The starting design was a 64-residue minibinder that rested its first helix against a lipocalin-like domain-containing protein from Fibrella.

The target: MRSHVRSWLFLGIFYAIMLAGCKKKDDPVITTTITPTLVGNWGITAITFSPGWVQYTGATPIPDYIPYLAAKGQTCLTDLTISFTATGAYTTNSASLPACGNVPESKVILDYLFGDGRTFTETNTTAVLYSQNKTTSIPVTKSGTDQLISLQFVNDQDLSGQAVKTTYTVTMKRR

The starting binder: DDADDLYEAIALQMFFSSEELREEGFNPSDLFTESGDGEPDISSPAFRAFKAELRRRRREARRR

A model of the two together, with the target as the first chain:
Amino acid sequence: MRSHVRSWLFLGIFYAIMLAGCKKKDDPVITTTITPTLVGNWGITAITFSPGWVQYTGATPIPDYIPYLAAKGQTCLTDLTISFTATGAYTTNSASLPACGNVPESKVILDYLFGDGRTFTETNTTAVLYSQNKTTSIPVTKSGTDQLISLQFVNDQDLSGQAVKTTYTVTMKRR
Amino acid sequence: DDADDLYEAIALQMFFSSEELREEGFNPSDLFTESGDGEPDISSPAFRAFKAELRRRRREARRR
């Protein structure tokens, strides 16, 4: 991103202008289609990478982290409940899950994406997850339904010394 | 221990961009090499040097 502020401002302005120009239409389908809110309780069903995650130069890419963890006997992330409140906080129950003890492969996901004491904001199509433990925020695009939501963001993976733009997708099912 | 090193190797690959690593003075090709068993090489000299630098920066940040 040459300027991370540029993308957010232009998308927000364009989206608002398009909604303002279209909101005069009577569209009862929109009233029956609930805009996916993060508020509620969720379980992770997939954590995917496009292109797949590569652990080292020449390794076979891993397209979904959840089966990768399952092959290691780790159920922490699939046992996890992620809770978003109407007041703008989100937490997990990882501290109460024995499966989340001493599992570095799963703990990295918890620490970087879903730690305790964090806050969030959201619109109909986006959210920002604020990490209190990392001094960063993760802007994501939301898509899906009220029962099954995907959060997407892009990061540059290092593949053999080259930055490769990779789409990370966390898919969650409402509990 | 080895669990901490594995955690940091995965974090560096998954959540640090190549640009961030280079800004810290590391060549990503030197950090993410095969150990010969299909796992990341967490004992390479470059990885150990990077980890030592991260620990030093964390200690400095805590003194604030």
């Amino acid at each position: 991103m040459r300027s991370h502020v540029r993308s957010w401002l232009f998308l927000g302005i364009f989206y608002a202008i398009m909604l303002a120009g279209c909101k005069k239409k009577d569209d009862p389908v929109i009233t029956t289609t609930i805009t996916p809110t993060l508020v509620g309780n969720w379980g992770i069903t997939a954590i995917t990478f496009s292109p797949g995650w590569v652990q080292y130069t020449g390794a076979t890419p891993i397209p979904d982290y959840i089966p990768y963890l399952a092959a290691k006997g780790q159920t922490c992330l699939t046992d996890l409940t992620i809770s978003f409140t109407a007041t703008g906080a989100y937490t997990t129950n990882s501290a109460s899950l024995p499966a989340c003890g001493n599992v570095p492969e799963s703990k990295v996901i918890l620490d970087y994406l879903f730690g305790d004491g964090r806050t969030f904001t959201e619109t109909n199509t986006t959210a920002v997850l604020y990490s209190q433990n990392k001094t960063t925020s993760i802007p994501v695009t939301k898509s899906g339904t009220d029962q099954l939501i995907s959060l997407q963001f892009v990061n540059d993976q290092d593949l053999s010394g080259q930055a490769v733009k990779t789409t990370y997708t966390v898919t969650m099912k409402r509990r | 221990d080895d669990a901490d090193d594995l955690y940091e190797a995965i974090a560096l690959q998954m959540f640090f961009s190549s640009e961030e690593l280079r800004e810290e003075g590391f060549n990503p090709s030197d950090l993410f090499t095969e150990s010969g068993d299909g796992e990341p090489d967490i004992s390479s000299p470059a990885f150990r040097a990077f980890k030592a630098e991260l620990r030093r920066r964390r200690r400095e940040a805590r003194r604030r």

Along that helix, binder Y7, I10, A11 and F15 met the target helix bearing V108 and Y112, while binder M14 nestled among target F49, W53, Y65, I109 and Y168. All structures and binding outcomes here were computed, not measured.

In the first round, I10L, M14F and R63A were expected to improve binding greatly. Binder L10 kept its predecessor's partners, target W53, E105 and V108. F14 took over the methionine's largely aromatic pocket, which plausibly suited a ring, while position 63 lay away from the interface. The binder shifted, bringing its F15 against target F153. No edit could be credited alone, and all three entered the parent sequence, the best design so far and the basis for further edits.

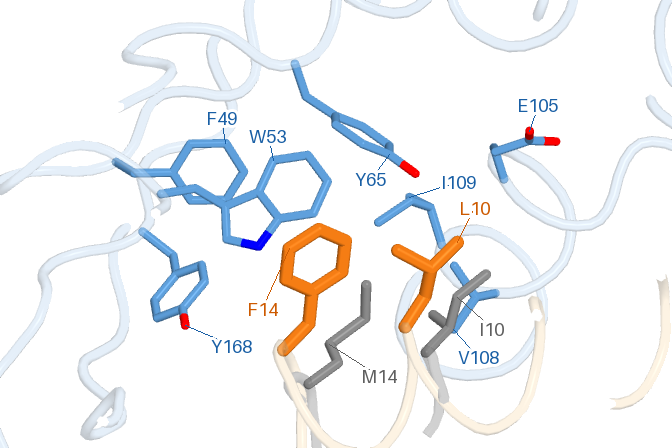
M14F and I10L near target F49, W53, Y65 and V108, with old side chains gray, new ones orange and target residues blue. Here and below, any dashes link polar atoms that lie close in one sampled model; some don't hold up in repeat predictions, and the text doesn't count them.

Our model estimated that the next pair, F16Y and R58L, diminished binding. In the loop after the first helix, binder Y16 still leaned on target Y112 and added a hydrogen bond to it, but lost target W8 as the pose moved. Binder position 58 only grazed the target either way. The extra hydrogen bond was evidently not enough, and the parent sequence stayed.

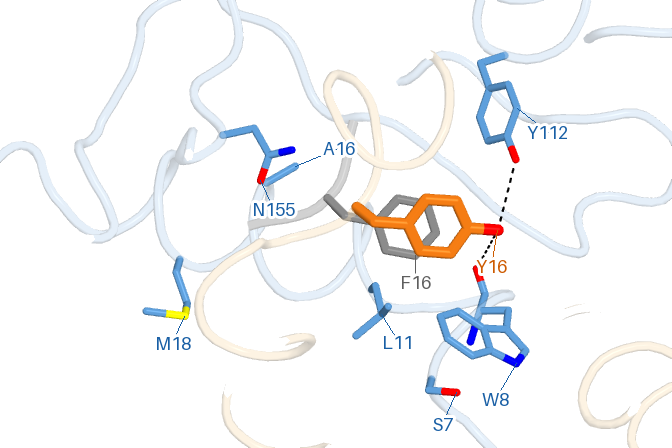
F16Y near target W8, Y112 and N155.

Per the model, binding after Q13R, F16L and R22D moved sharply downward. The variant could not be placed reliably, so only the parent's contacts offered clues. Binder Q13 had hydrogen-bonded to target W53 and the Q55 backbone, and F16 had lain against target Y112. Binder R22 had formed a salt bridge with target D158, which an aspartate would probably repel.

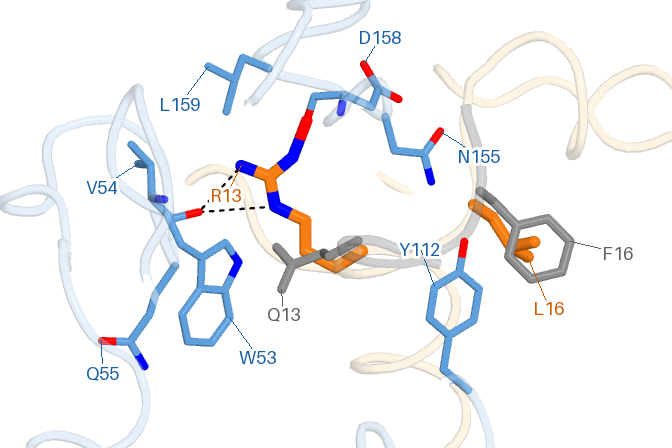
Q13R and F16L near target W53, Q55 and Y112.

Relative to the parent sequence, F15T, E20K and P28I seemed, in the prediction, to strongly disfavor complex formation. Again no dependable pose emerged. Binder F15 had filled a hydrophobic patch of target V108, I109, Y112, L113 and F153, probably too broad for a small, polar threonine. Binder P28 had touched target D158, and E20 had no regular partner.

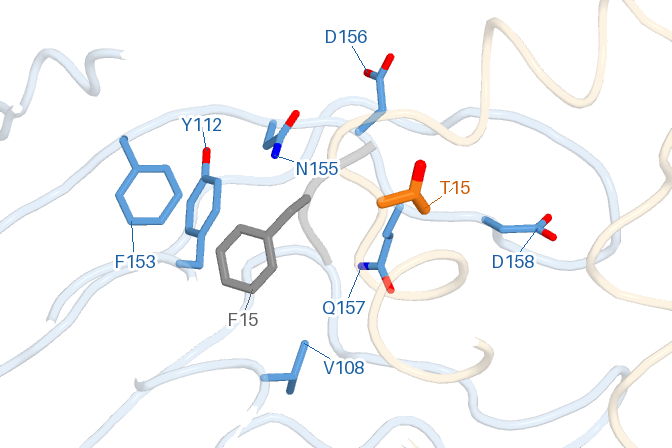
F15T near target V108, Y112 and F153.

Predicted binding by the variant with E8Y and F26R trailed that of the parent sequence. Neither binder position held on to the target before or after, so their own contacts did not explain this. Elsewhere, binder S17 and E19 lost hydrogen bonds to target D156, and S18 left target D158, suggesting an indirect disturbance.

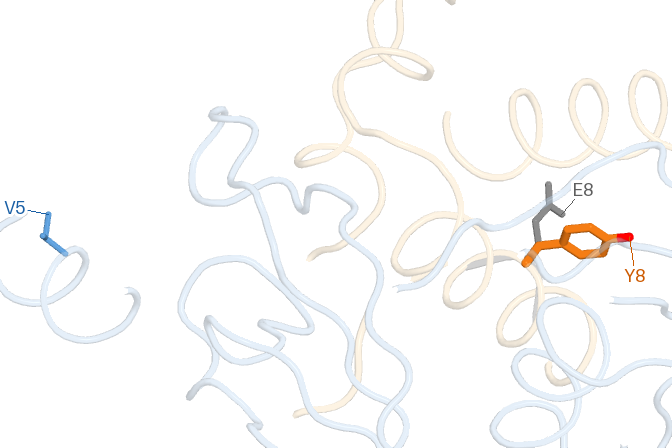
E8Y with target V5.

With Y7E, F15Y, F16L and E39D, the computed affinity decreased steeply, and the binder's placement became uncertain. Binder Y7 had covered target K107 and V108 and hydrogen-bonded to D111, so glutamate would trade a ring for a negative charge beside an acid. Y15 would bring a hydroxyl into the hydrophobic patch, L16 would remove a ring from target Y112, and the shorter D39 might miss E39's salt bridge to target K72.

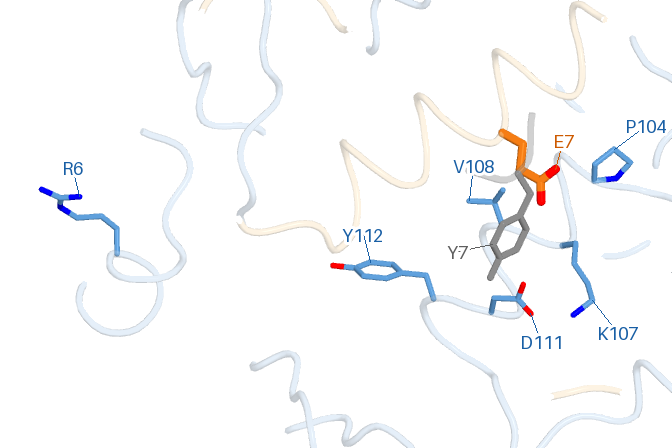
Y7E near target K107, V108 and D111.

The next round's edits, L12V, E19I, F32P and E39F, were expected to weaken binding severely. No trustworthy complex was found. Binder F39 could not keep the salt bridge to target K72, and proline might have reshaped the loop where F32 had brushed target Q55, Y56 and T57. Binder L12 had no lasting contact, and E19 had sat near the like charge of target D156, bonding to it through the backbone. The cause remained unclear.

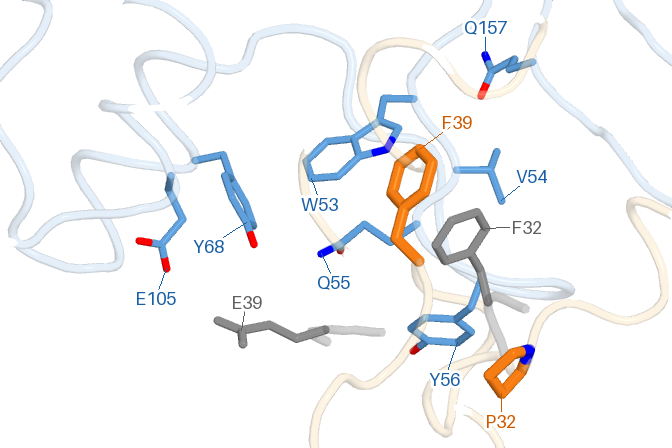
E39F and F32P, laid onto the parent's pose, near target Q55 and Y56.

Our model estimated that F15L with E34K diminished binding. Binder L15 still reached target V108 and Y112, but no longer I109, L113 or F153, while K34 gave up the glutamate's contact with target Y56. The pose shifted, and binder F14 also left target I109. Leucine, although hydrophobic, appeared to cover too little of the patch.

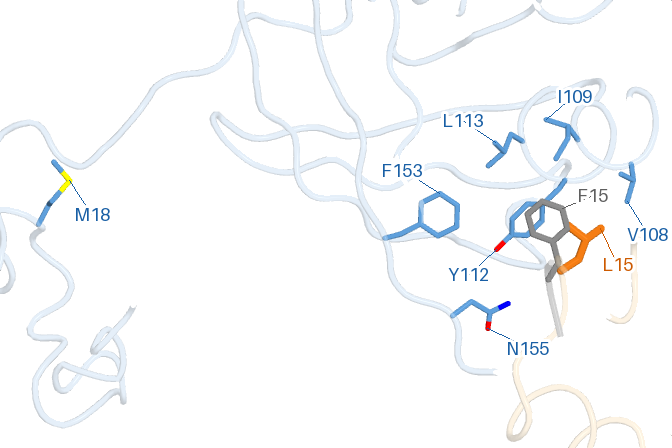
F15L near target V108, I109, Y112, L113 and F153.

Per the model, F15L, F16L, R22I and R58S moved binding far downward. The binder found no convincing position. Its neighboring rings, F15 and F16, had both pressed on target Y112, and shrinking them while removing R22's salt bridge to target D158 probably cost too much. Binder R58 had been marginal to the interface.

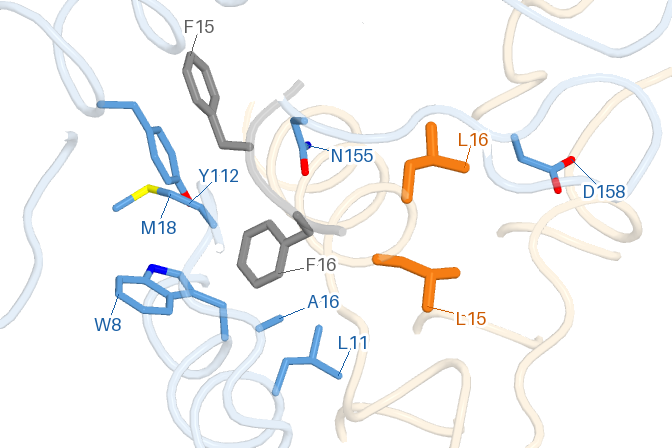
F15L and F16L, laid onto the parent's pose, near target W8 and Y112.

Against the parent sequence, T33R, E34R and F50L seemed to disfavor the modelled complex. Binder R33 lost a faint contact with target Y56, R34 still lay against that tyrosine, and position 50 stayed off the interface. These small differences explained little, though the pose moved and binder S17 and E19 again lost their hydrogen bonds to target D156.

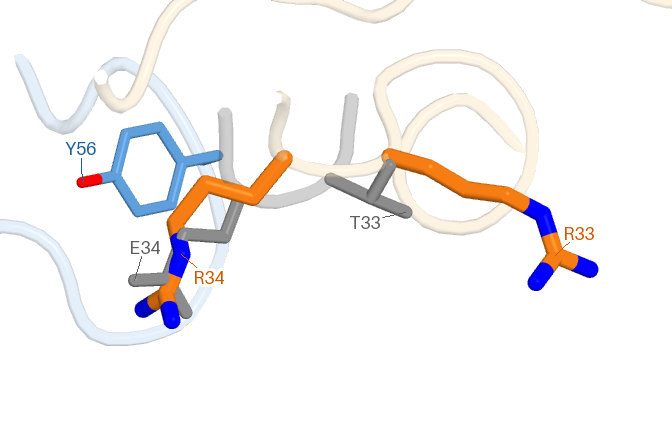
E34R and T33R near target Y56.

Predicted binding by the variant with D37L and D41N far surpassed that of the parent sequence. Neither binder aspartate had engaged the target. L37 now rested on target V54, while N41 remained free. The binder resettled: its L12 and Q13 backbones hydrogen-bonded to target Q157, and Q13 switched from the backbone of target Q55 to that of V54, although F14 left target I109. The new hydrophobic contact, the loss of negative charge, or both may have helped. This became the parent sequence.

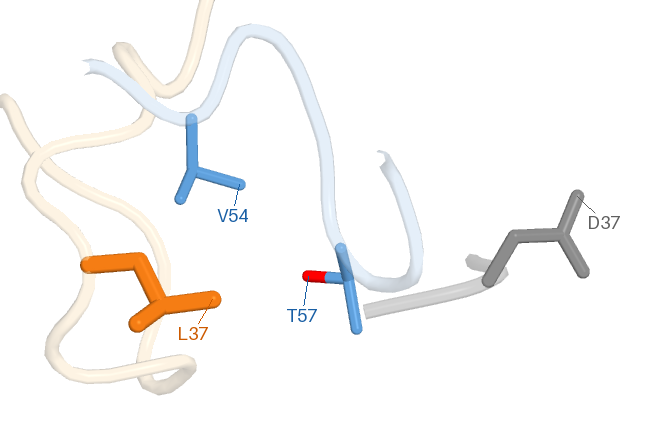
D37L near target V54 and T57.

With E8A, T33V, E34P and R48K, the computed affinity increased. Binder P34 kept the backbone hydrogen bond that E34 now made to target S160, and V33 lightly met target T57 as well as S160. Positions 8 and 48 had no target partners. Binder L37 and E39 also gained contacts with target T57, so proline may have steadied the loop in a useful shape. All four edits were carried forward.

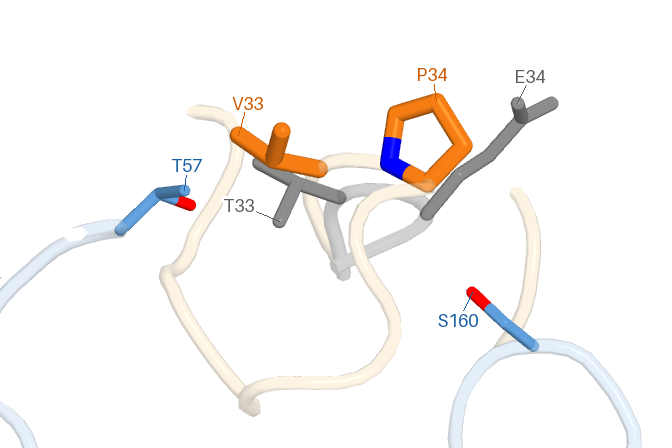
E34P and T33V near target T57 and S160.

Next, A3L, F16W, E20I and S35L were expected to weaken binding greatly. The pose shifted, and bulky binder W16 lost both target Y112 and the backbone hydrogen bonds to target N155 and Q157. In the second helix, I20 could not replace E20's salt bridge to target K134 or its hydrogen bond to T136. L35 forfeited the serine's hydrogen bond to target T57, and L3 a slight touch on target P104.

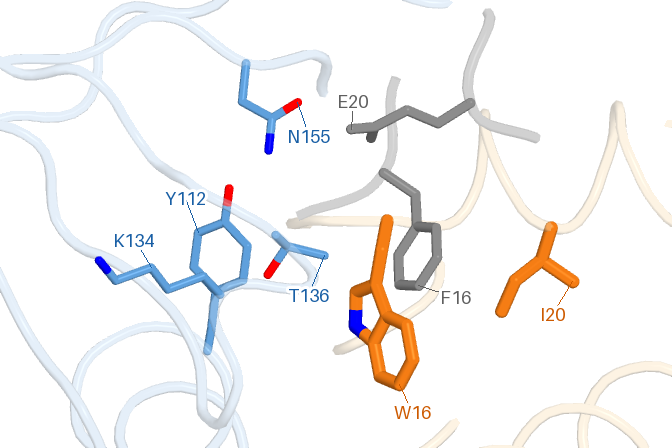
F16W and E20I near target Y112, K134, T136 and N155.

Our model estimated that F14Q, F15T and E20L diminished binding drastically. It could not settle on a pose. Binder F14 and F15 had occupied the aromatic pocket and the hydrophobic patch, and smaller polar side chains would probably leave both poorly filled. Leucine also lacked the charge that had paired binder E20 with target K134.

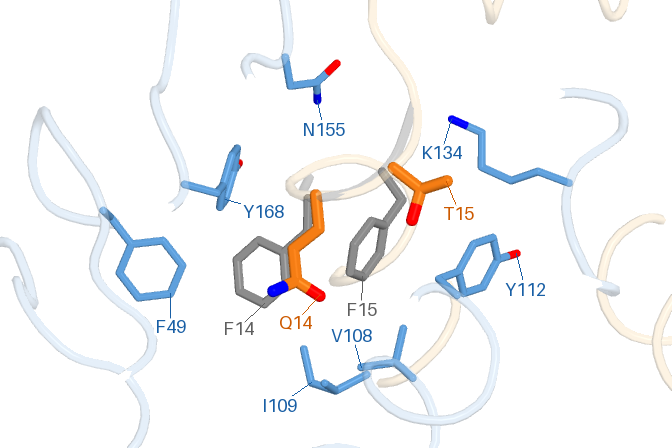
F14Q and F15T, laid onto the parent's pose, near target F49, V108, Y112 and Y168.

Per the model, binding after Y7F, P28E and F32L moved steeply downward. Without a hydroxyl, binder F7 lost the hydrogen bond to target D111 and lay against V108 and Y112 in a shifted pose. Binder E28 put a negative charge close to target D158, while L32 preserved the contact with target L159. Both the missing bond and the repulsion were plausible causes.

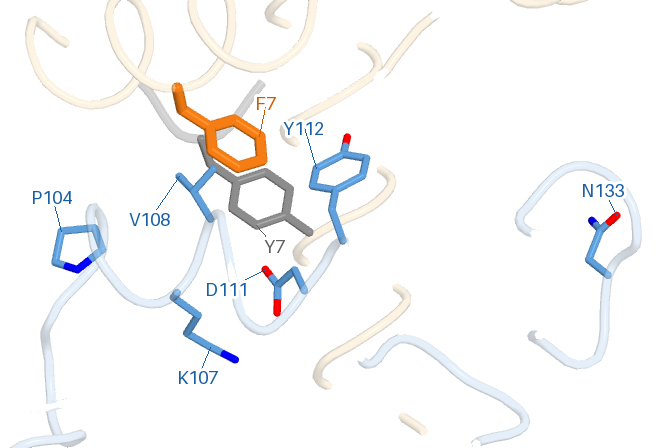
Y7F near target K107, V108, D111 and Y112.

Relative to the parent sequence, A11D with F16Y seemed, by prediction, to strongly disfavor complex formation. Binder A11 had fitted against target Y112, whereas D11 merely skimmed V108. Binder Y16 kept its backbone hydrogen bonds but also left target Y112, and F15 withdrew from target L113 and F153. A charge on this hydrophobic face probably unsettled its neighbors, though the tyrosine may have contributed.

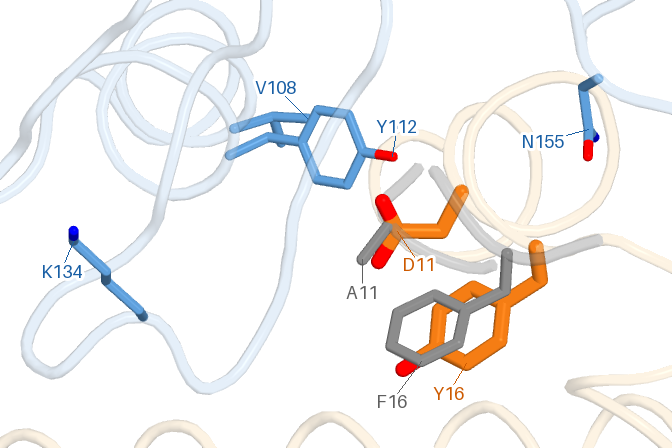
F16Y and A11D near target V108 and Y112.

Predicted binding by the variant with A3L, F14W, F16I and R64L trailed that of the parent sequence. Binder W14 kept the pocket contacts and added target I109, so a larger ring appeared to fit. I16 retained its backbone hydrogen bonds but lost target Y112, perhaps the greater cost. At the binder's ends, L3 drifted from target P104 and L64 brushed target N133.

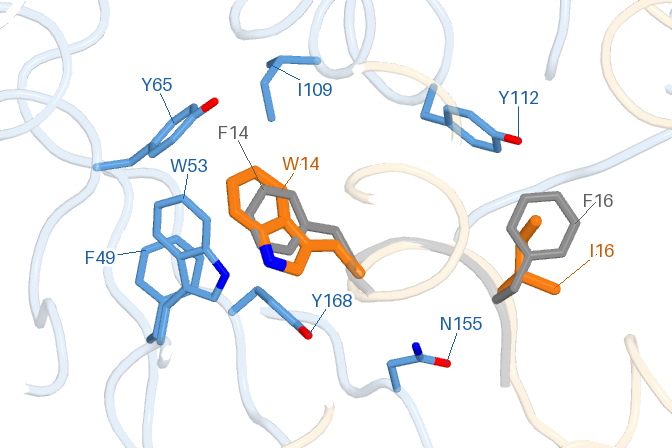
F14W and F16I near target F49, W53, I109 and Y112.

With F14K, R22K and S35R, the computed affinity decreased sharply. Binder K14 still touched target F49, W53 and Y168, but lost Y65 and brought a charge into the aromatic pocket. K22, despite its positive charge, did not keep the salt bridge to target D158. R35 exchanged the serine's hydrogen bond to target T57 for a backbone bond to S160, while binder P34 lost its own bond to that residue.

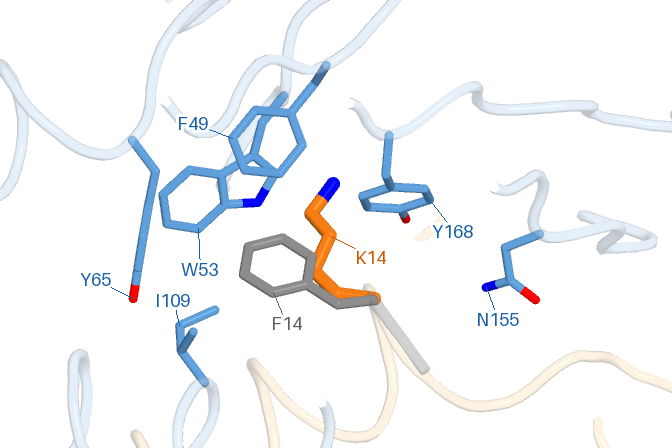
F14K near target F49, W53, Y65 and Y168.

The best design overall therefore came from the twelfth round, and was predicted to bind far better than the start. It carried E8A, I10L, M14F, T33V, E34P, D37L, D41N, R48K and R63A.

Its sequence: DDADDLYAALALQFFFSSEELREEGFNPSDLFVPSGLGEPNISSPAFKAFKAELRRRRREARAR

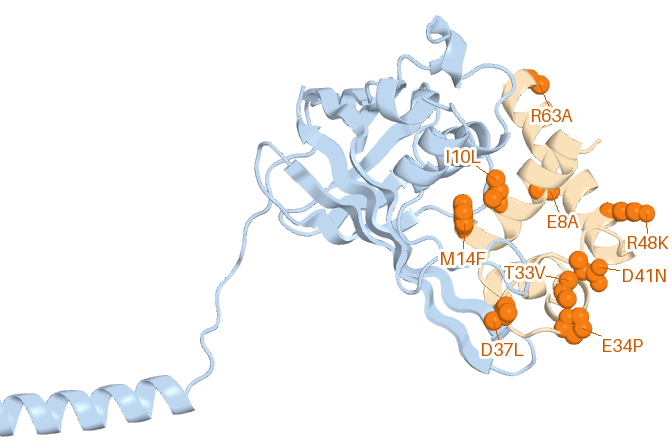
The final complex, with the target pale blue, the binder pale orange and side chains that differ from the start as orange spheres.

Because edits always came in groups, the lessons for single positions remained inferences. Above all, the predictions favored three consecutive binder phenylalanines: F14 in the pocket of target F49, W53, Y65 and Y168, F15 on the patch around target I109, L113 and F153, and F16 against target Y112. Beside them, they favored leucine at binder position 10, a small nonpolar residue at 11, and a tyrosine at 7 to hydrogen-bond with target D111.

Around that core, the favored design held target N155 and Q157 through backbone hydrogen bonds, and paired binder Q13 with target W53, E20 with target K134, and R22 with target D158. Its loop, with P34, S35, L37 and E39, lay along target T57 and S160. The predictions argued against charges at binder positions 11 and 14, smaller or more polar side chains at 15, replacing F16, and acids facing target D111 or D158.